Researcher: The target is ribosome-binding factor A from Thermotogae.

Target sequence: MASSYRKEMLESEIKKVLTVTLSSYTSYNDSLGMVSIVRVELTKDKRFATVFVSLMGPDESKKKLVKRLNEDKGIFRTAIAKNIRLFKAPEIRFKEDIGIEASLRVAQLLEKIERERTNTKDE

Starting minibinder: SEYDELEEKALRAQLEKLRKYIRALKSVKDPKIKKELKKIIRYHVRIERNHFPGYADEEFDEIERILDQ

In silico complex, binder last:
């Protein structure tokens, strides 16, 4: 019980840190749809974390995002190390969340919406 | 603190994205497509509320009211 509680609490803390980091990371890519971290799954020994991400957009855009995030996973691991008191930050792996999927017609609509760039990027 | 400012920026960015999809929803005519888009937006609203508990509840409530129309 204490071990399970500690793992779940850590997963939640990692999710919070990575949500902020991902927001900054995706601001360089205005054409991306809405990106969210759905959950973080930490291994029992806490050495590895799988981060499930959702993108409101086409499947090809989701695959490209996940690939890019994994290429840059060091940025996210560094954010964890800086913001969470751990002996050693876990290795990070991003995976696509499949909890909700858009039909082809809706995916094409989402892609069209994302192409309609607006001035809402301004902070 | 610097972290709190970044968290606020992240929240604002997500709300702006949600509002963009809400505006687009209004011009969708096919009711089956509209219903599916609403479902996807609701999924992401739920995720974002979980990330920012107790923050922007009025803004998220407004979005959900529009989705329920």
């Amino acid at each position: 019980m204490a071990s399970s509680y500690r793992k779940e609490m850590l997963e939640s803390e990692i999710k919070k840190v990575l949500t902020v980091t991902l927001s900054s990371y995706t601001s360089y890519n205005d054409s991306l749809g809405m990106v969210s971290i759905v959950r973080v799954e930490l291994t029992k020994d806490k050495r590895f974390a799988t981060v499930f991400v959702s993108l409101m957009g086409p499947d090809e855009s989701k695959k490209k995002l996940v690939k890019r995030l994994n290429e840059d996973k060091g940025i996210f691991r560094t954010a964890i190390a800086k913001n969470i008191r751990l002996f050693k930050a876990p290795e990070i792996r991003f995976k696509e969340d499949i909890g909700i999927e858009a039909s082809l017609r809706v995916a094409q609509l989402l892609e069209k919406i994302e192409r309609e760039r607006t001035n809402t990027k301004d902070e | 603190s610097e972290y709190d400012e970044l968290e606020e920026k992240a929240l604002r960015a997500q709300l702006e994205k949600l509002r963009k999809y809400i505006r687009a929803l209004k011009s969708v005519k096919d009711p089956k497509i509209k219903k599916e888009l609403k479902k996807i937006i609701r999924y992401h609203v739920r995720i974002e509320r979980n990330h920012f508990p107790g923050y922007a509840d009025e803004e998220f409530d407004e979005i959900e009211r529009i989705l329920d129309q």

Every structure and effect we discuss comes from computed predictions, not from measurement.

Assess whether the binder's I33L mutant is likely to gain or lose affinity.

Modeller: It is likely to lose a great deal. I33, in the binder's second helix, rests against the target's R105 and V106, and with leucine the model cannot place the binder reliably. Both side chains are hydrophobic and equal in size, so the position of the branch may matter.

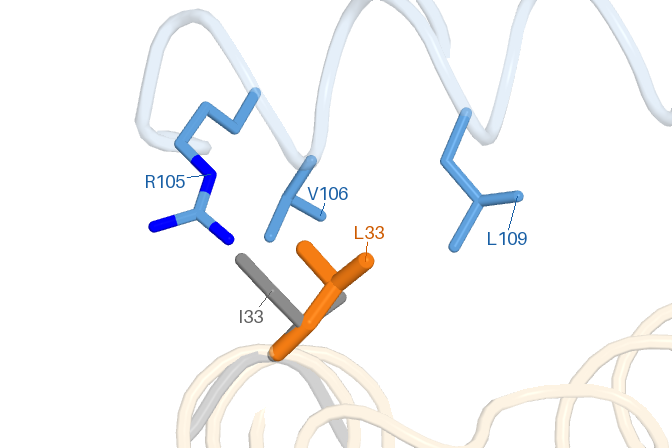
I33L overlaid on the earlier pose beside R105, V106 and L109, with the old side chain gray, the new one orange and target residues blue. Only one of the repeated predictions is pictured each time, with dashes for its possible hydrogen bonds; some don't hold up in repeat predictions, and the text doesn't count them.

Researcher: Briefly, E48N and binding?

Modeller: It is predicted to impair binding severely. E48, also in the second helix, lies against the target's M34 and hydrogen-bonds to its S36. The mutant has no dependable docking position. Asparagine is shorter and uncharged, and perhaps cannot reach both partners.

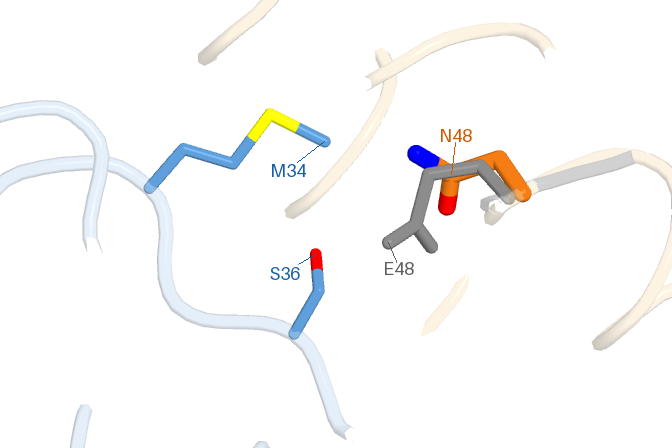
E48N overlaid on the earlier pose, with target M34 and S36.

Researcher: Explain what Y21Q and Y43W together do to binding.

Modeller: They greatly impair predicted binding, leaving the complex uncertain. Y21, in the first helix, contacts target M56, L110, I113 and E114, and hydrogen-bonds to E114 and the M56 backbone. Y43, in the second, touches target I100 and hydrogen-bonds to D97. Glutamine gives up an aromatic surface and tryptophan adds bulk, but their effects cannot be separated.

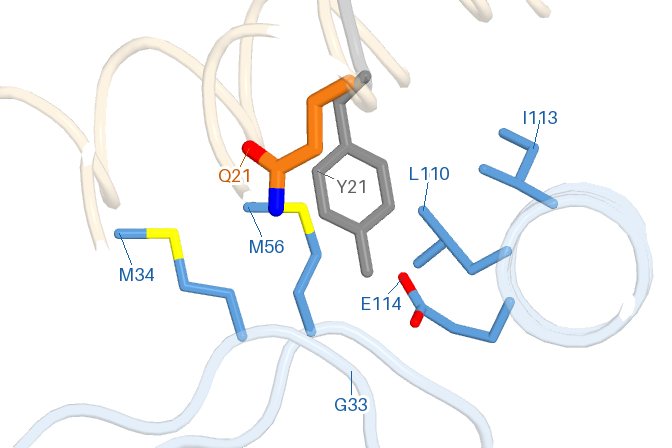
Y21Q overlaid on the earlier pose, with target residues including M56, L110, I113 and E114.

Researcher: How does I63V look for binding?

Modeller: Poor; modelled binding deteriorates and the docking becomes unreliable. I63 sits in the third helix and has no consistent contact with the target, so the interface doesn't explain this. The smaller valine might support the binder's own fold less well.

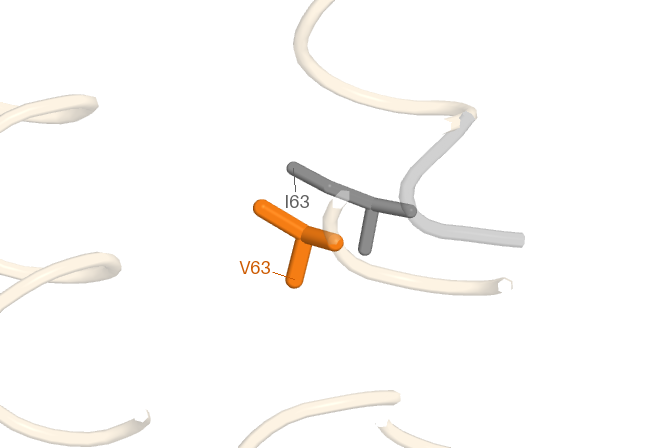
I63V, with no target residue near enough to draw.

Researcher: Is the mutant with Q14Y and L18V an improvement over the parent sequence?

Modeller: No, it's predicted to be a big step backward, with no clear binding arrangement. Both first-helix residues lean on the target's M34, and Q14 also hydrogen-bonds to the backbone of target V35. A bulky ring might disrupt that bond, or valine might fall short of M34. Either substitution could be responsible.

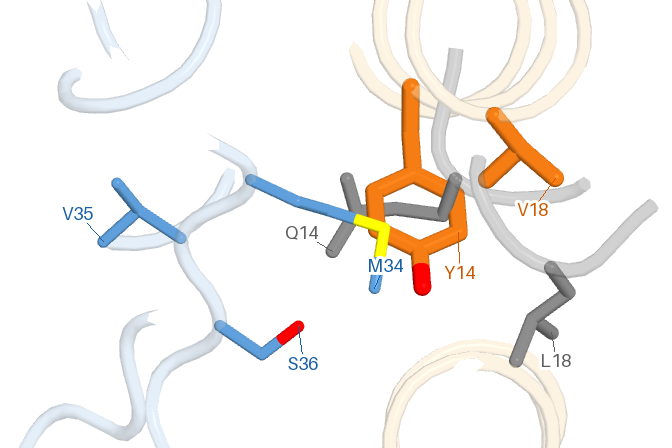
Q14Y and L18V, with target M34, V35 and S36.

Researcher: Does the Q14E mutant bind more tightly than the parent sequence?

Modeller: No; binding is expected to be much weaker, and the model finds no convincing placement. Glutamate keeps glutamine's shape but replaces an amide that can donate hydrogen bonds with a negative group that only accepts them. That could cost the bond to the target's V35 backbone and put a charge beside its hydrophobic M34.

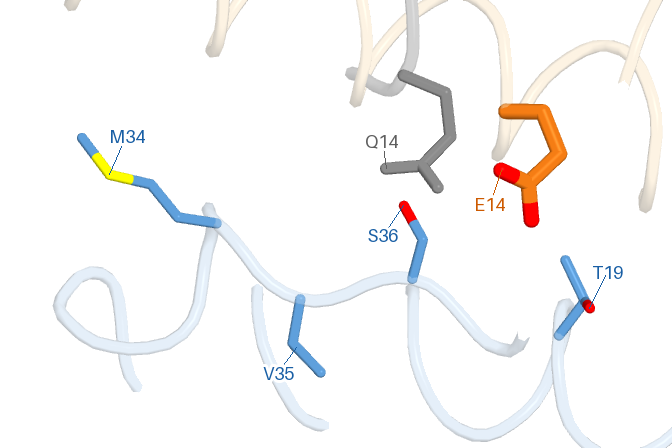
Q14E, with target T19, M34, V35 and S36.

Researcher: Is K39W likely to gain or lose affinity?

Modeller: It is likely to lose affinity. K39, in the second helix, only grazes the target's I100. Tryptophan offers more hydrophobic surface, yet the mutant's position on the target is uncertain. So light an original contact explains little.

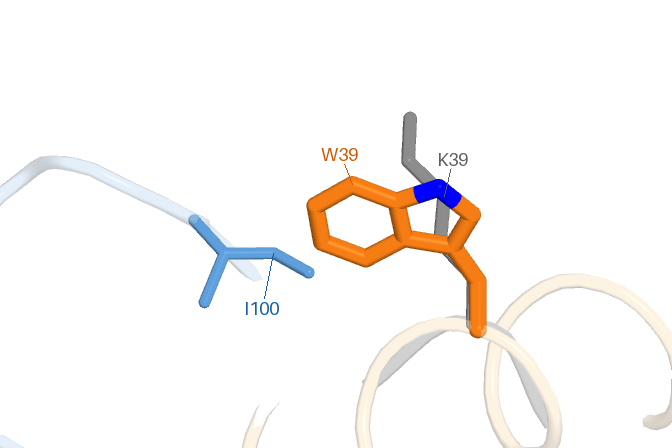
K39W overlaid on the earlier pose, with target I100.

Researcher: In short, Y3Q with A10Y and binding?

Modeller: The pair sharply impairs computed binding. In the first helix, Y3 rests on target V20, while A10 just brushes target V20 and S23. No trustworthy complex emerges afterward. Removing a ring at position 3 could lose hydrophobic contact, and adding one at position 10 could cause crowding, but neither is isolated.

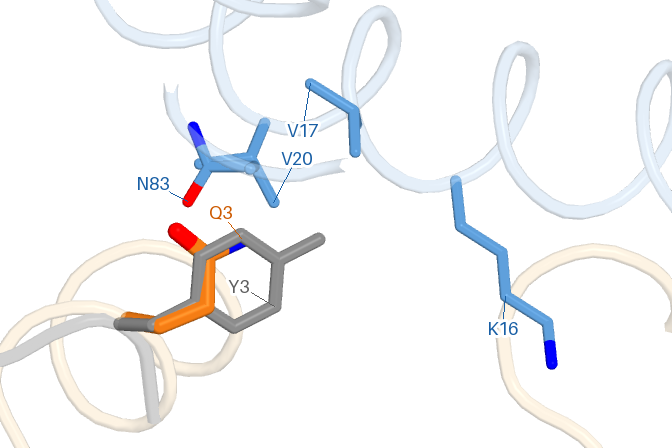
Y3Q overlaid on the earlier pose, with target K16, V17, V20 and N83.

Researcher: What does L18Q do to binding?

Modeller: It strongly impairs predicted binding, and the binder no longer docks reliably. L18 makes a hydrophobic contact with the target's M34, which a polar amide probably serves poorly. Together with the earlier mutant containing valine, this suggests that both leucine's shape and its greasiness may matter.

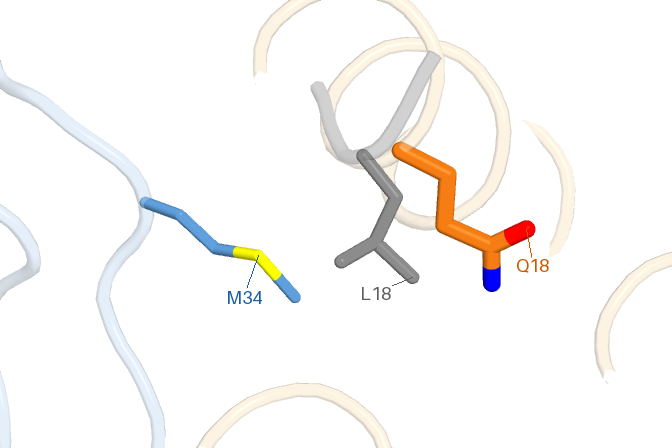
L18Q overlaid on the earlier pose, with target M34.

Researcher: How does Y21W look?

Modeller: Very poor; modelled binding deteriorates badly and the placement is unresolved. Tryptophan remains aromatic, but it is larger and lacks tyrosine's hydroxyl. With glutamine also appearing here in a weaker mutant, I infer that the site among target M56, L110, I113 and E114 favors tyrosine's particular size and polar tip.

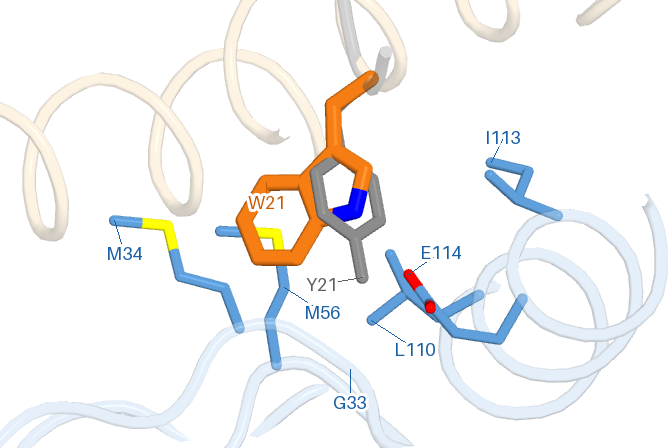
Y21W overlaid on the earlier pose, with target residues including M56, L110, I113 and E114.

Researcher: Are Y3F and Y43H together an improvement over the parent sequence?

Modeller: Yes, a predicted improvement, and both enter the parent sequence. F3 keeps the contact with target V20 and adds V17, hydrophobic partners that suit a plain ring. H43 stays against target I100 without tyrosine's bond to D97. Elsewhere, binder L37 meets target L110, and binder K17 trades its bond to the target's L32 backbone for one to T26. Binder Y21 and H51 lose their bonds to the target's M56 and I37 backbones, respectively. Neither substitution can take sole credit.

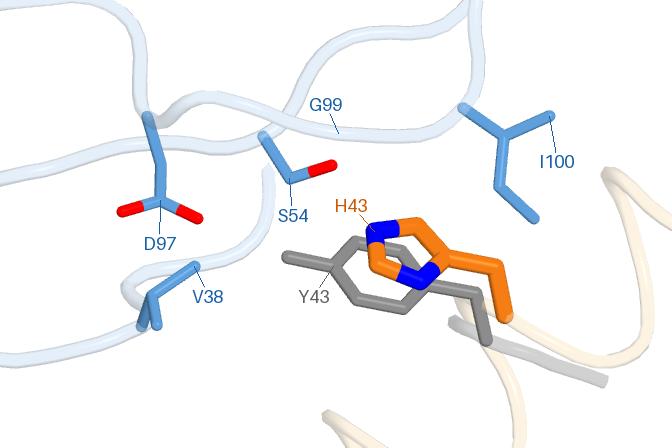
Y43H, with target V38, S54, D97, G99 and I100.

Researcher: Does R23E bind more tightly than this parent sequence?

Modeller: No; expected binding is far weaker, with the docking in doubt. R23, in the first helix, has no stable contact with the target, so contacts give no explanation. Reversing its charge might disturb the binder's helix or longer-range electrostatics.

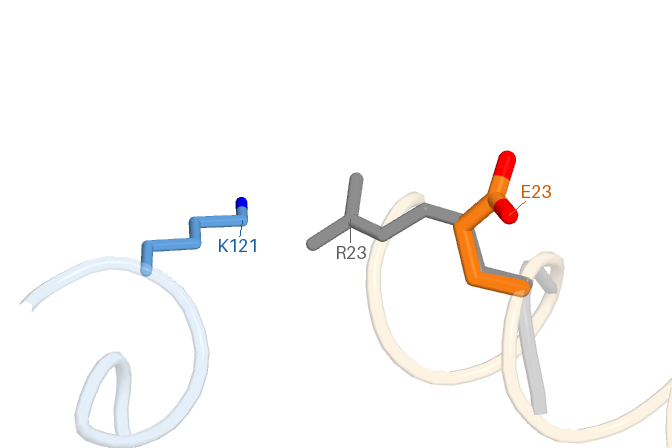
R23E overlaid on the earlier pose, with target K121.

Researcher: Assess whether K39N is likely to gain or lose affinity.

Modeller: It is likely to lose a lot. In the current parent sequence, K39 lies against target I100, whereas the mutant cannot be placed with confidence. Since both a large ring and a short amide fare worse, lysine's long, flexible chain or its charge may be what suits this spot.

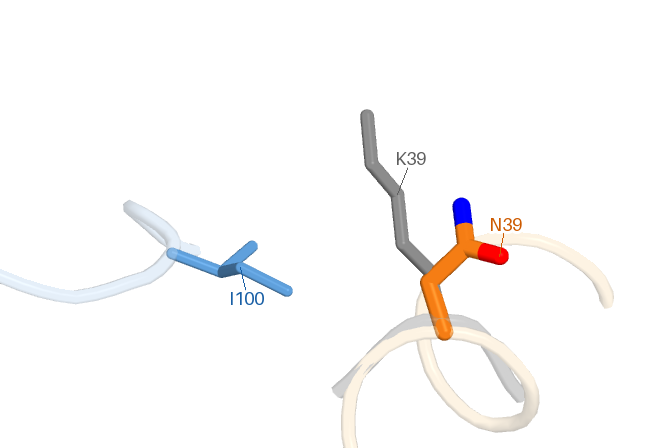
K39N overlaid on the earlier pose, with target I100.

Researcher: Briefly, E7A and binding?

Modeller: It improves predicted binding and joins the parent sequence. E7, in the first helix, now only skims target K16 and V20, and alanine keeps just a faint touch on V20. Binder H51 regains its bond to the target's I37 backbone, and binder F52 meets target K16. Hydrogen bonds from binder K17, K20 and H51 to target T26, the E116 backbone and T19, respectively, disappear. Perhaps a small, helix-friendly residue lets the binder settle better than a charge beside V20 does.

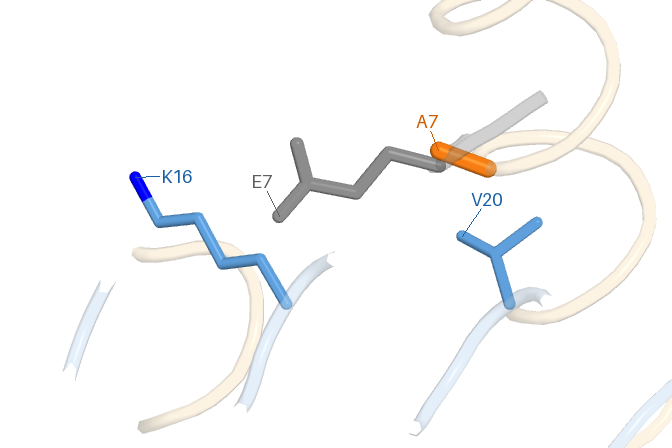
E7A, with target K16 and V20.

Researcher: Explain what E36A with L37F does to binding.

Modeller: The pair leaves computed binding about unchanged, so the parent sequence stays. In the second helix, E36 hydrogen-bonds to the side chain and backbone of target S103 and contacts V106; alanine merely brushes V106. F37 extends leucine's contact with target L110 to M56, L109 and I113, while binder I40 loses target I100. The added hydrophobic contact may offset the losses.

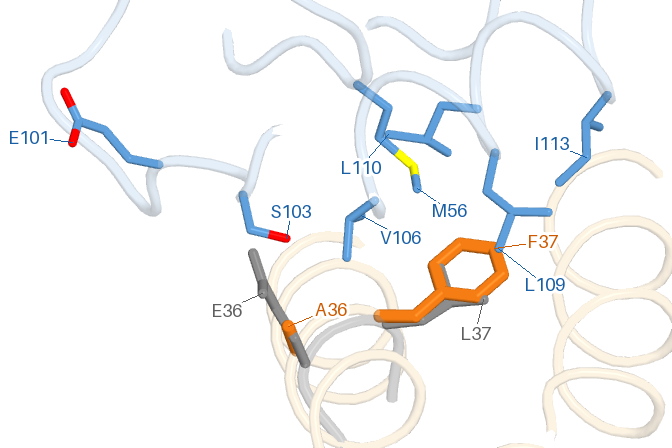
L37F and E36A, with target residues including M56, S103, V106, L109, L110 and I113.

Researcher: How does H51M look for binding?

Modeller: Poor; predicted binding declines. H51, late in the second helix, touches target K15 and T19 and hydrogen-bonds to the I37 backbone. Methionine keeps the K15 and T19 contacts but lacks the polar group for that bond, a plausible cause. Binder I40 also loses its contact with target I100.

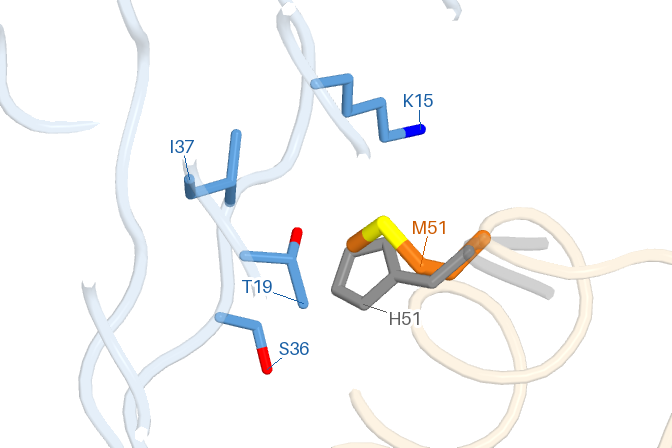
H51M, with target K15, T19, S36 and I37.

Researcher: Is H51N an improvement over the parent sequence?

Modeller: Yes, a modelled improvement, and it is kept. Asparagine preserves the bond to the target's I37 backbone and replaces histidine's packing against K15 and T19 with a hydrogen bond to K15. Binder K20 recovers its bond to the target's E116 backbone, although binder H44 loses its bond to target S36 and binder F52 leaves target K16. Set beside methionine, this suggests that hydrogen bonding matters more than bulk here.

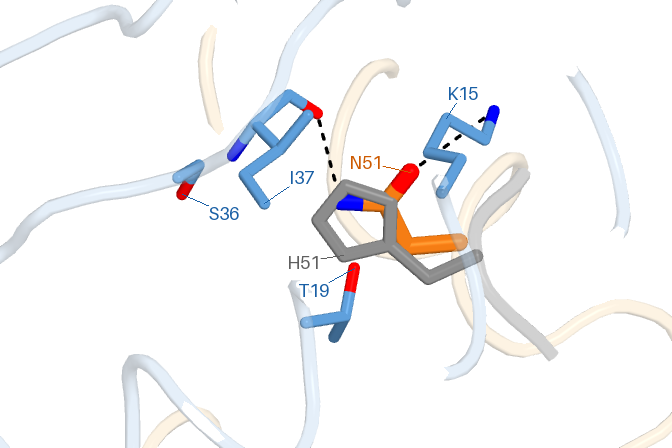
H51N, with target K15, T19, S36 and I37.

Researcher: Which design is best overall?

Modeller: The one carrying Y3F, E7A, Y43H and N51 in place of H51. It is predicted to bind far better than the start, with a confidently modelled interface.

Final sequence: SEFDELAEKALRAQLEKLRKYIRALKSVKDPKIKKELKKIIRHHVRIERNNFPGYADEEFDEIERILDQ

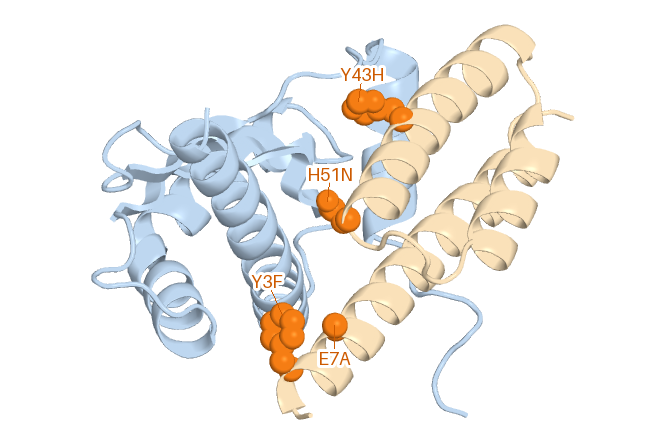
The whole final complex, with the target pale blue, the binder pale orange and the side chains that differ from the start as orange spheres.

Researcher: What does this target want from a binder?

Modeller: The predictions favor well-fitted hydrophobic contacts bordered by hydrogen bonds. The target's M34 is central, met by binder Q14, K17, L18, Y21, H44 and E48. They favor a neutral amide at binder position 14, leucine at 18, glutamate at 48, and tyrosine at 21, which also spans target M56, L110, I113 and E114. Isoleucine suits position 33, against target R105 and V106, while binder K39, I40 and H43 cover target I100.

They also favor alanine at 7 and a compact hydrogen-bonding side chain at 51, facing target K15 and the I37 backbone. Phenylalanine at 3, against target V17 and V20, and histidine at 43 are supported only as a pair.

The predictions argue against added bulk at 21 or 39, shortening 39 or 48, negative charge at 14 or 23, a polar residue at 18 and methionine at 51. Even conservative substitutions such as I33L, or I63V away from the interface, lower the expected affinity.